# Minibinder variants against a Paracoccaceae XRE family transcriptional regulator

The target was an XRE family transcriptional regulator from Paracoccaceae.

Target sequence: MSTTPYRDTDLAQFIAKRVLELRPKTQADIASEAGFVNGNFLSMLKAGNSKLALDRVPALAGALECDPALLMRLALEQTVGSTAALALQEILGTPVSANERLWLAEIRDAAGNIDPRPTARARATIRGLFGK

Starting binder sequence (64 residues): MTLREAAERARRIVEEGPGLTEEQREDFLRFVDFVERSDLPEETWRELLALAVAAVRAVDEAAQ

A model of the two together, with the target as the first chain:
């Protein structure tokens, strides 16, 4: 019997990364904003001990300051299991946020639907927009 | 389509999904009920219900 059945899921990995990105906001702050009564629940989600119940998604997305549709996609993959999650990804595509969809739309429009590859020059330009 | 109509349709799809385990069915039904009772913007509840339906279809597809 696995004690961390959801450890390798994209949701667990997303939460772990997002918590680090939100510093100085603490895990306690996030849990409080999400309405979690059990103070360890966020840690259990990060570790993969628990799955995210689908009806918790909107509140947690608010606390993680992320797109609720993206978080829902990740939570659905935990609910349906790994085999069905692959089928879900084929149907819906790679999970992306609303803002990422806007970026993709701009790239598509500027490129004239030619499906351009990201060149080293293009990557450098984009990184420059974010001070990199 | 109204929120009530969309939720009833999604609920029927979940109830009739042949590939779902009992636990999965319960999870999806709780979610549909939550979406129906929440005061969510139209674009949000449409997307969330569509995702639930797609997930049920994915489970059915994987069971084949």
């Amino acid at each position: 019997m696995s004690t961390t059945p959801y450890r390798d899921t994209d949701l667990a990995q997303f939460i772990a990364k997002r918590v680090l990105e939100l510093r100085p906001k603490t895990q306690a702050d996030i849990a409080s904003e999400a309405g979690f009564v059990n103070g360890n629940f966020l840690s259990m989600l990060k570790a993969g001990n628990s799955k995210l119940a689908l009806d918790r998604v909107p509140a947690l997305a608010g606390a993680l300051e992320c797109d609720p549709a993206l978080l829902m996609r990740l939570a659905l993959e935990q609910t349906v299991g790994s085999t069905a999650a692959l089928a879900l990804q084929e149907i819906l595509g790679t999970p992306v946020s609303a803002n990422e969809r806007l970026w993709l739309a701009e790239i598509r429009d500027a490129a004239g639907n030619i499906d351009p590859r990201p060149t080293a020059r293009a990557r450098a330009t984009i990184r420059g927009l974010f001070g990199k | 389509m109204t929120l009530r109509e969309a939720a009833e349709r999604a609920r029927r799809i979940v109830e009739e999904g042949p590939g779902l385990t009992e636990e999965q069915r319960e999870d999806f039904l709780r979610f549909v009920d939550f979406v129906e009772r929440s005061d969510l913007p139209e674009e949000t509840w449409r997307e969330l219900l569509a995702l639930a339906v797609a997930a049920v279809r994915a489970v059915d597809e994987a069971a084949q």

Nothing was measured in the lab: every structure and outcome here was a computed prediction.

## 1. L51Y and V59W

The L51Y/V59W variant was predicted to bind less tightly than the parent sequence, here the starting binder. Both positions lay on binder helix 3, where L51 had packed against target M72 and R73, and V59 against target V80 and A84. The variant could not be placed reliably on the target. One or both aromatic rings may have been too bulky for these spots.

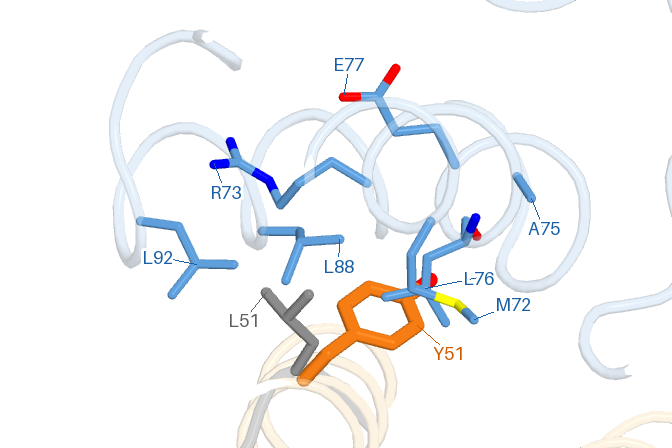
L51Y overlaid on the parent's pose near target M72, R73 and L76, with the old side chain gray, the new one orange and target residues blue. Here and below, any dashes link polar atoms that lie close in one sampled model; only those that persist from model to model count as bonds in the text.

## 2. F31L and A58P

With F31L and A58P, modelled binding was weaker than for the parent sequence. F31, on binder helix 2, had rested against target L54 and M72, while A58, on helix 3, had met target A87 and L88. No dependable pose emerged. Leucine offered less surface than phenylalanine, and proline tends to disrupt helices, so either could have been responsible.

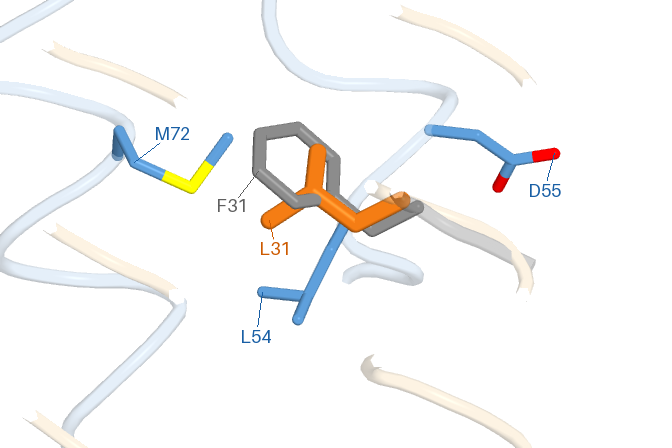
F31L overlaid on the parent's pose, with target L54, D55 and M72.

## 3. F31I and E47G

The F31I/E47G variant probably bound less strongly, according to the prediction, and its position on the target was uncertain. Isoleucine replaced the ring that had met target L54 and M72. Glycine removed a helix 3 side chain that had touched target A69 and formed a salt bridge with target R101. Both residues also suit helices less well than those they replaced, which may have added to the cost.

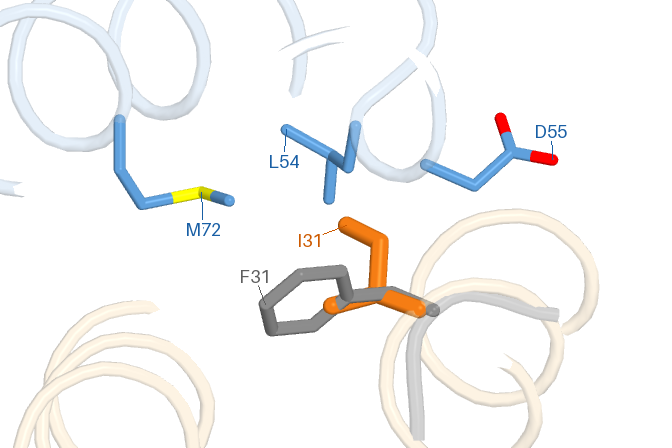
F31I overlaid on the parent's pose beside target L54, D55 and M72.

## 4. A55N and V59L

Of the parent sequence and the A55N/V59L variant, the parent was the better predicted binder. On binder helix 3, A55 had nestled against target L76 and L88, and V59 against target V80 and A84. The variant had no well-defined binding mode. A polar amide between leucines was a plausible liability, although the longer side chain at 59 could also have crowded the interface.

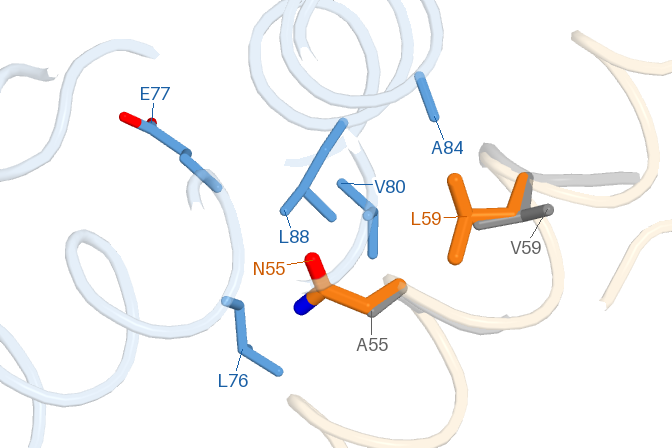
A55N and V59L overlaid on the parent's pose, with target L76, V80, A84 and L88.

## 5. L48W and A54W

Given L48W and A54W, the variant was expected to surpass the parent sequence by a wide margin. On binder helix 3, L48 had contacted target M72, and W48 reached target P58 as well. A54 had contacted target L92, and W54 added target I91. Broader coverage of nonpolar surface may have outweighed the loss of the salt bridge between binder R30 and target D55, though neither tryptophan could be credited alone. This variant became the parent sequence.

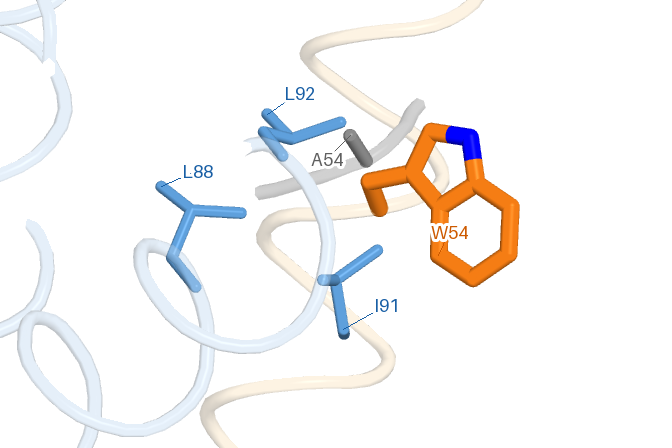
A54W with target L88, I91 and L92.

## 6. E61R

The E61R variant was predicted to bind more tightly than the parent sequence and was carried forward. E61, near the end of binder helix 3, had made no consistent contact, whereas R61 grazed target I91. Elsewhere, binder E23 gained packing against target K51. Arginine's longer chain may have suited the edge of this nonpolar patch better than a carboxylate did, but such light contacts explained the gain only in part.

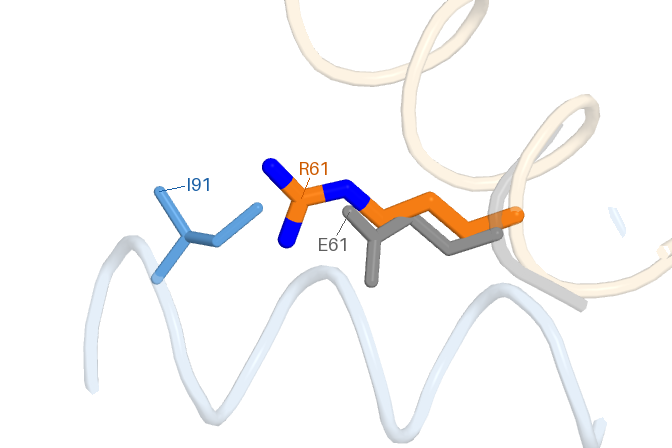
E61R next to target I91.

## 7. R30Y and R37F

With R30Y and R37F, computed binding was far weaker than for the parent sequence, and no reliable pose was found. Both arginines lay on binder helix 2, where R30 had only brushed target D55 and R37 had no lasting partner. Those contacts did not account for so large a drop. Replacing two positive charges with aromatic rings may have changed how the binder presented itself to the target.

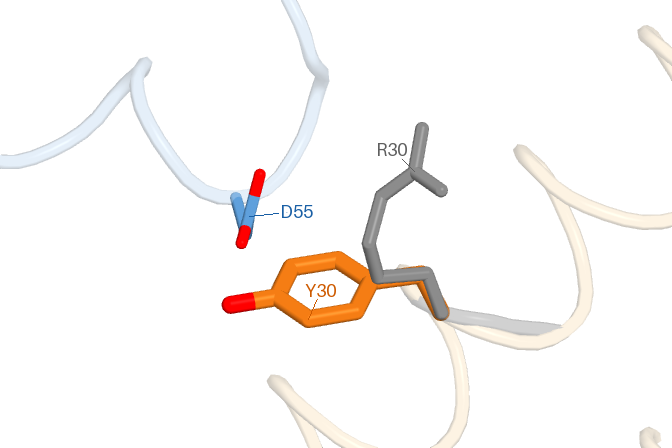
R30Y overlaid on the parent's pose near target D55.

## 8. F31R and A58M

The F31R/A58M variant probably bound much less strongly, going by the prediction. Binder F31 had lain against target L54 and M72, and binder A58 against target A84 and L88. The new complex was too uncertain to interpret directly. Arginine would have brought a charge into a hydrophobic site, while methionine needed more room than alanine, and either could have spoiled the fit.

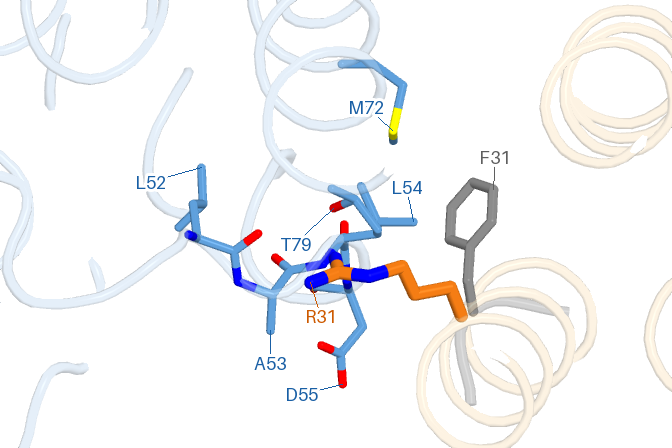
F31R overlaid on the parent's pose, with target L54, D55 and M72 among the surrounding residues.

## 9. W54A and R61M

Between the parent sequence and the W54A/R61M variant, the better predicted binder was the variant, which became the new parent. Returning binder position 54 to alanine kept the contact with target L92 but gave up target I91. M61 packed against I91 and target A87, where arginine had only skimmed I91. Binder E23 lost its packing on target K51, and binder A58 its contact with target A84. Methionine may have taken over the job of covering I91, making the tryptophan unnecessary.

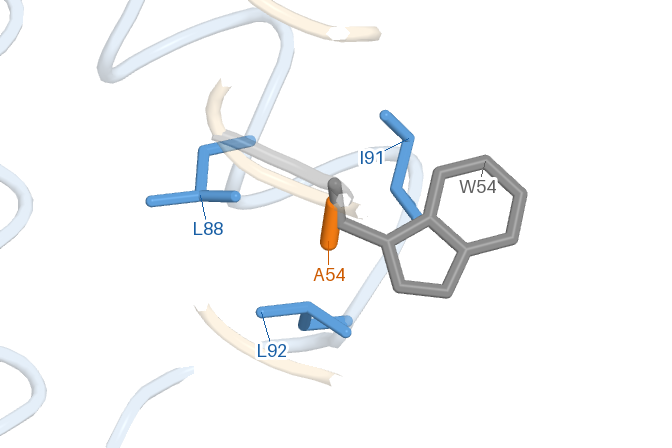
W54A with target L88, I91 and L92.

## 10. W48Y and V59A

Given W48Y and V59A, the variant was expected to roughly equal the parent sequence, which was retained. Binder Y48 still met target M72 but no longer reached target P58. Binder V59 had packed against target V80, while A59 made only a glancing contact with target A84. Both positions appeared to tolerate a smaller side chain, although opposing effects could have cancelled.

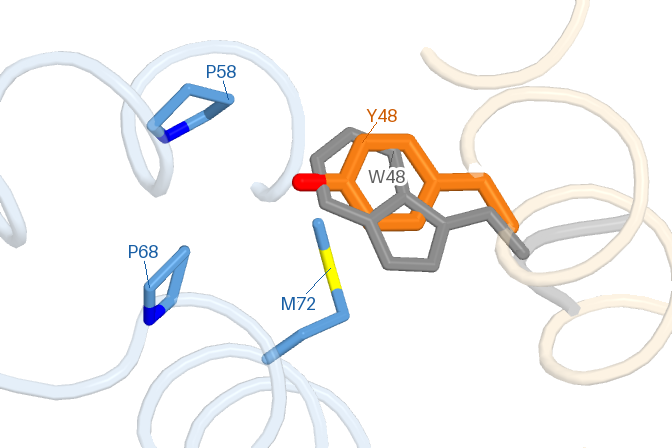
W48Y with target P58, P68 and M72.

## 11. R57K

The R57K variant was predicted to bind about as tightly as the parent sequence and was not adopted. Arginine and lysine at this position on binder helix 3 both leaned against target I91. The contact probably relied on the hydrocarbon stretch they share, with the type of charged tip mattering little.

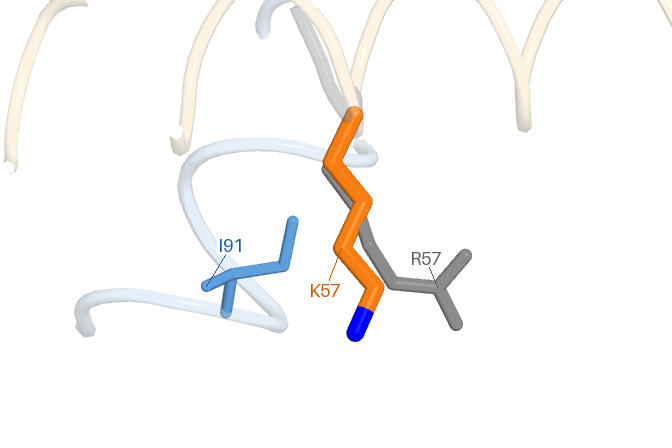
R57K beside target I91.

## 12. D27K and L51F

With D27K and L51F, modelled binding fell far below that of the parent sequence. D27, on binder helix 2, had formed a salt bridge with target K51, and binder L51 had packed against target L76. The variant lacked a credible pose. Lysine would have turned an attraction into a repulsion, and phenylalanine may have been too large at 51, as tyrosine may have been earlier. The two effects could not be separated.

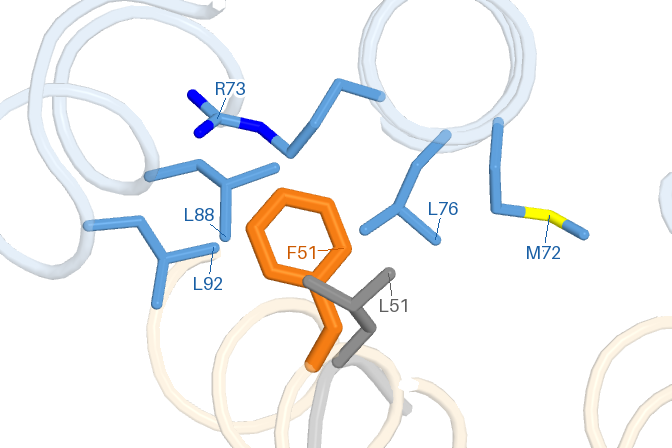
L51F overlaid on the parent's pose, with target M72, R73, L76, L88 and L92.

## 13. F28L and F31W

The F28L/F31W variant probably bound less strongly, as modelled, and was set aside. F28, on binder helix 2, had spanned target L54, L76, T79 and V80, but L28 made only faint contact with L54 and L76. Binder W31 kept target L54 and M72 and added target D55, while binder W48 lost M72. The smaller residue at 28 seemingly left its site underfilled, and the larger ring at 31 may have displaced its neighbor.

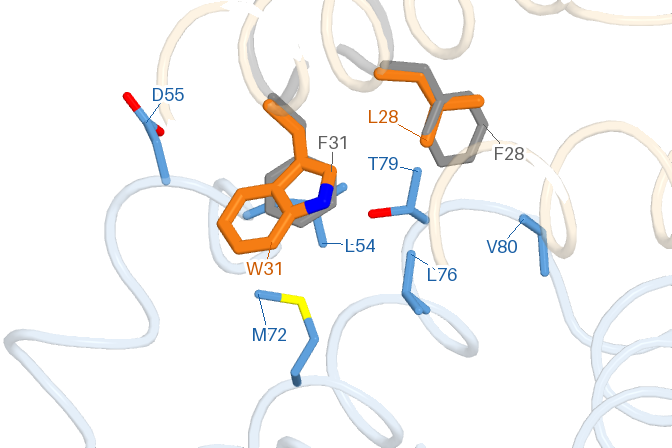
F31W and F28L with target L54, D55, M72, L76, T79 and V80.

## 14. R30K and W48L

Of the parent sequence and the R30K/W48L variant, the variant was the better predicted binder, and it became the parent. Binder K30 brushed target D55 much as arginine had. The restored L48 kept target M72 and released target P58, which binder loop residue L40 now contacted. Binder E47 and L51 both gained target A69, although L51 lost target L76 and binder Q24 lost a hydrogen bond to the backbone of target V80. Removing the bulky ring may have let the binder settle differently, but a contribution from lysine could not be excluded.

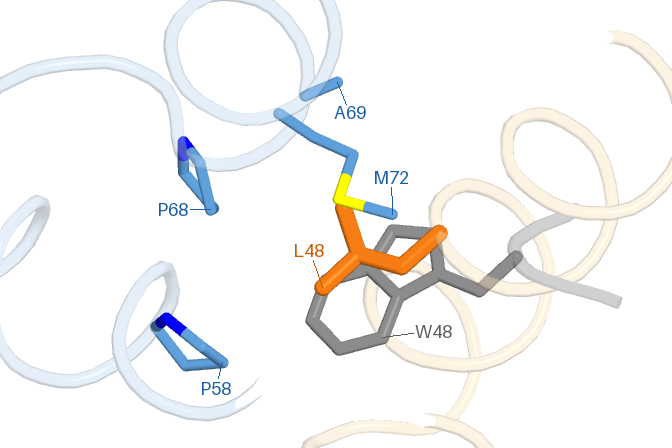
W48L with target P58, P68, A69 and M72.

## 15. D27E and T44K

Given D27E and T44K, the variant was expected to fall short of the parent sequence. Binder E27 kept the salt bridge with target K51, and also packed against target L54 and hydrogen-bonded to its backbone. K44, on binder helix 3, preserved threonine's contact with target P68 and added a salt bridge with target D67. Binder R57 gained contact with target I91, but binder E23 lost its salt bridge with target K51. These mostly added contacts did not explain the decline.

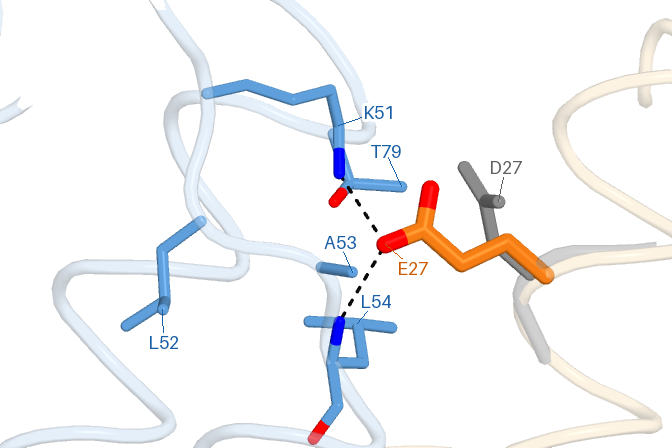
D27E near target K51, A53, L54 and T79, with the parent binder overlaid on the variant's pose.

## 16. Q24D and L51D

The Q24D/L51D variant was predicted to bind far less tightly than the parent sequence, with no trustworthy pose. Q24, on binder helix 2, had hydrogen-bonded to the backbone of target T79, a role the shorter, charged aspartate was poorly suited to fill. Binder L51 had packed against target A69, M72 and R73. Burying a carboxylate there was probably costly despite the nearby arginine, though the loss could not be assigned to either mutation.

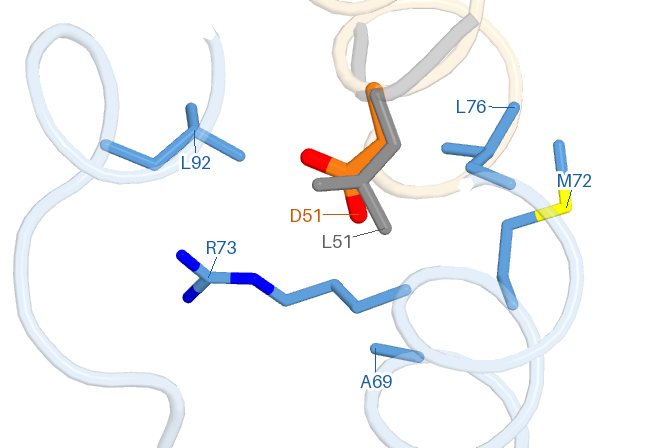
L51D overlaid on the parent's pose, with target A69, M72, R73 and L76.

## 17. F31L

With F31L alone, computed binding was far weaker than for the parent sequence. Binder L31 still touched target L54 and M72, but binder F28 lost target T79 and binder L40 lost target P58. The phenyl ring therefore seemed to support packing beyond its own site. A need for its particular size and shape was consistent with the earlier declines in variants carrying leucine, isoleucine, arginine or tryptophan here.

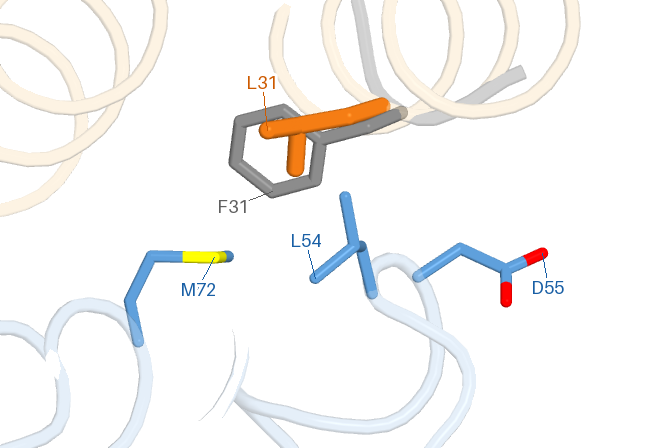
F31L with target L54, D55 and M72.

## Final design

The best design was variant 14, with a confidently modelled interface and far better predicted binding than the starting binder. Both tryptophans introduced along the way had been reverted, leaving R30K and E61M as the only differences.

Final binder sequence: MTLREAAERARRIVEEGPGLTEEQREDFLKFVDFVERSDLPEETWRELLALAVAAVRAVDMAAQ

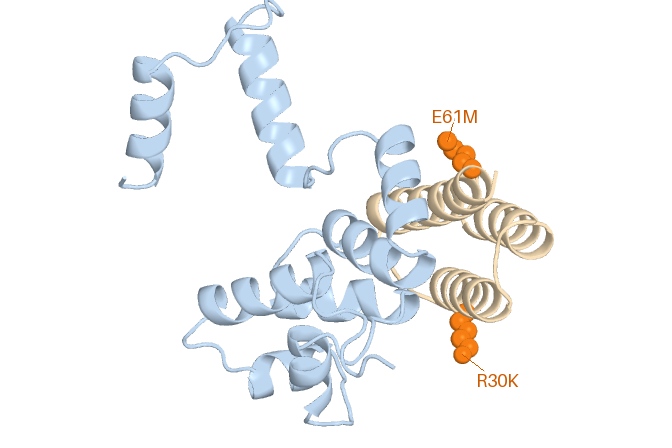
The final complex, with the target pale blue, the binder pale orange and the side chains that differ from the start shown as orange spheres.

## What the target wanted from a binder

The predictions favored a hydrophobic face built from binder helices 2 and 3. Phenylalanine at 31, against target L54 and M72, was the best-supported requirement. F28 covered target L54, L76, T79 and V80, while F34 and L40 met target P58.

Along helix 3, the predictions favored leucine at 51, against target A69, M72 and R73, and alanines at 55 and 58, beside target L88. Positions 48, 54 and 59 were more forgiving, with leucine, alanine and valine in the best design. At 61, arginine improved on glutamate, and the best design used methionine to cover target I91.

Around this core, the favored design kept acidic E23 and D27 facing target K51, E47 paired with target R101, and Q24 bonded to the backbone of target T79. It also retained basic side chains at 30 and 37.

The predictions argued against replacing F31. Less certainly, since the mutations came in pairs, they also disfavored shrinking F28, reversing the charge at 27, removing the side chain at 47, putting rings at 30 and 37, placing an aromatic or acidic residue at 51, replacing the alanines at 55 or 58, and enlarging V59. Extra contacts alone did not guarantee better predicted binding.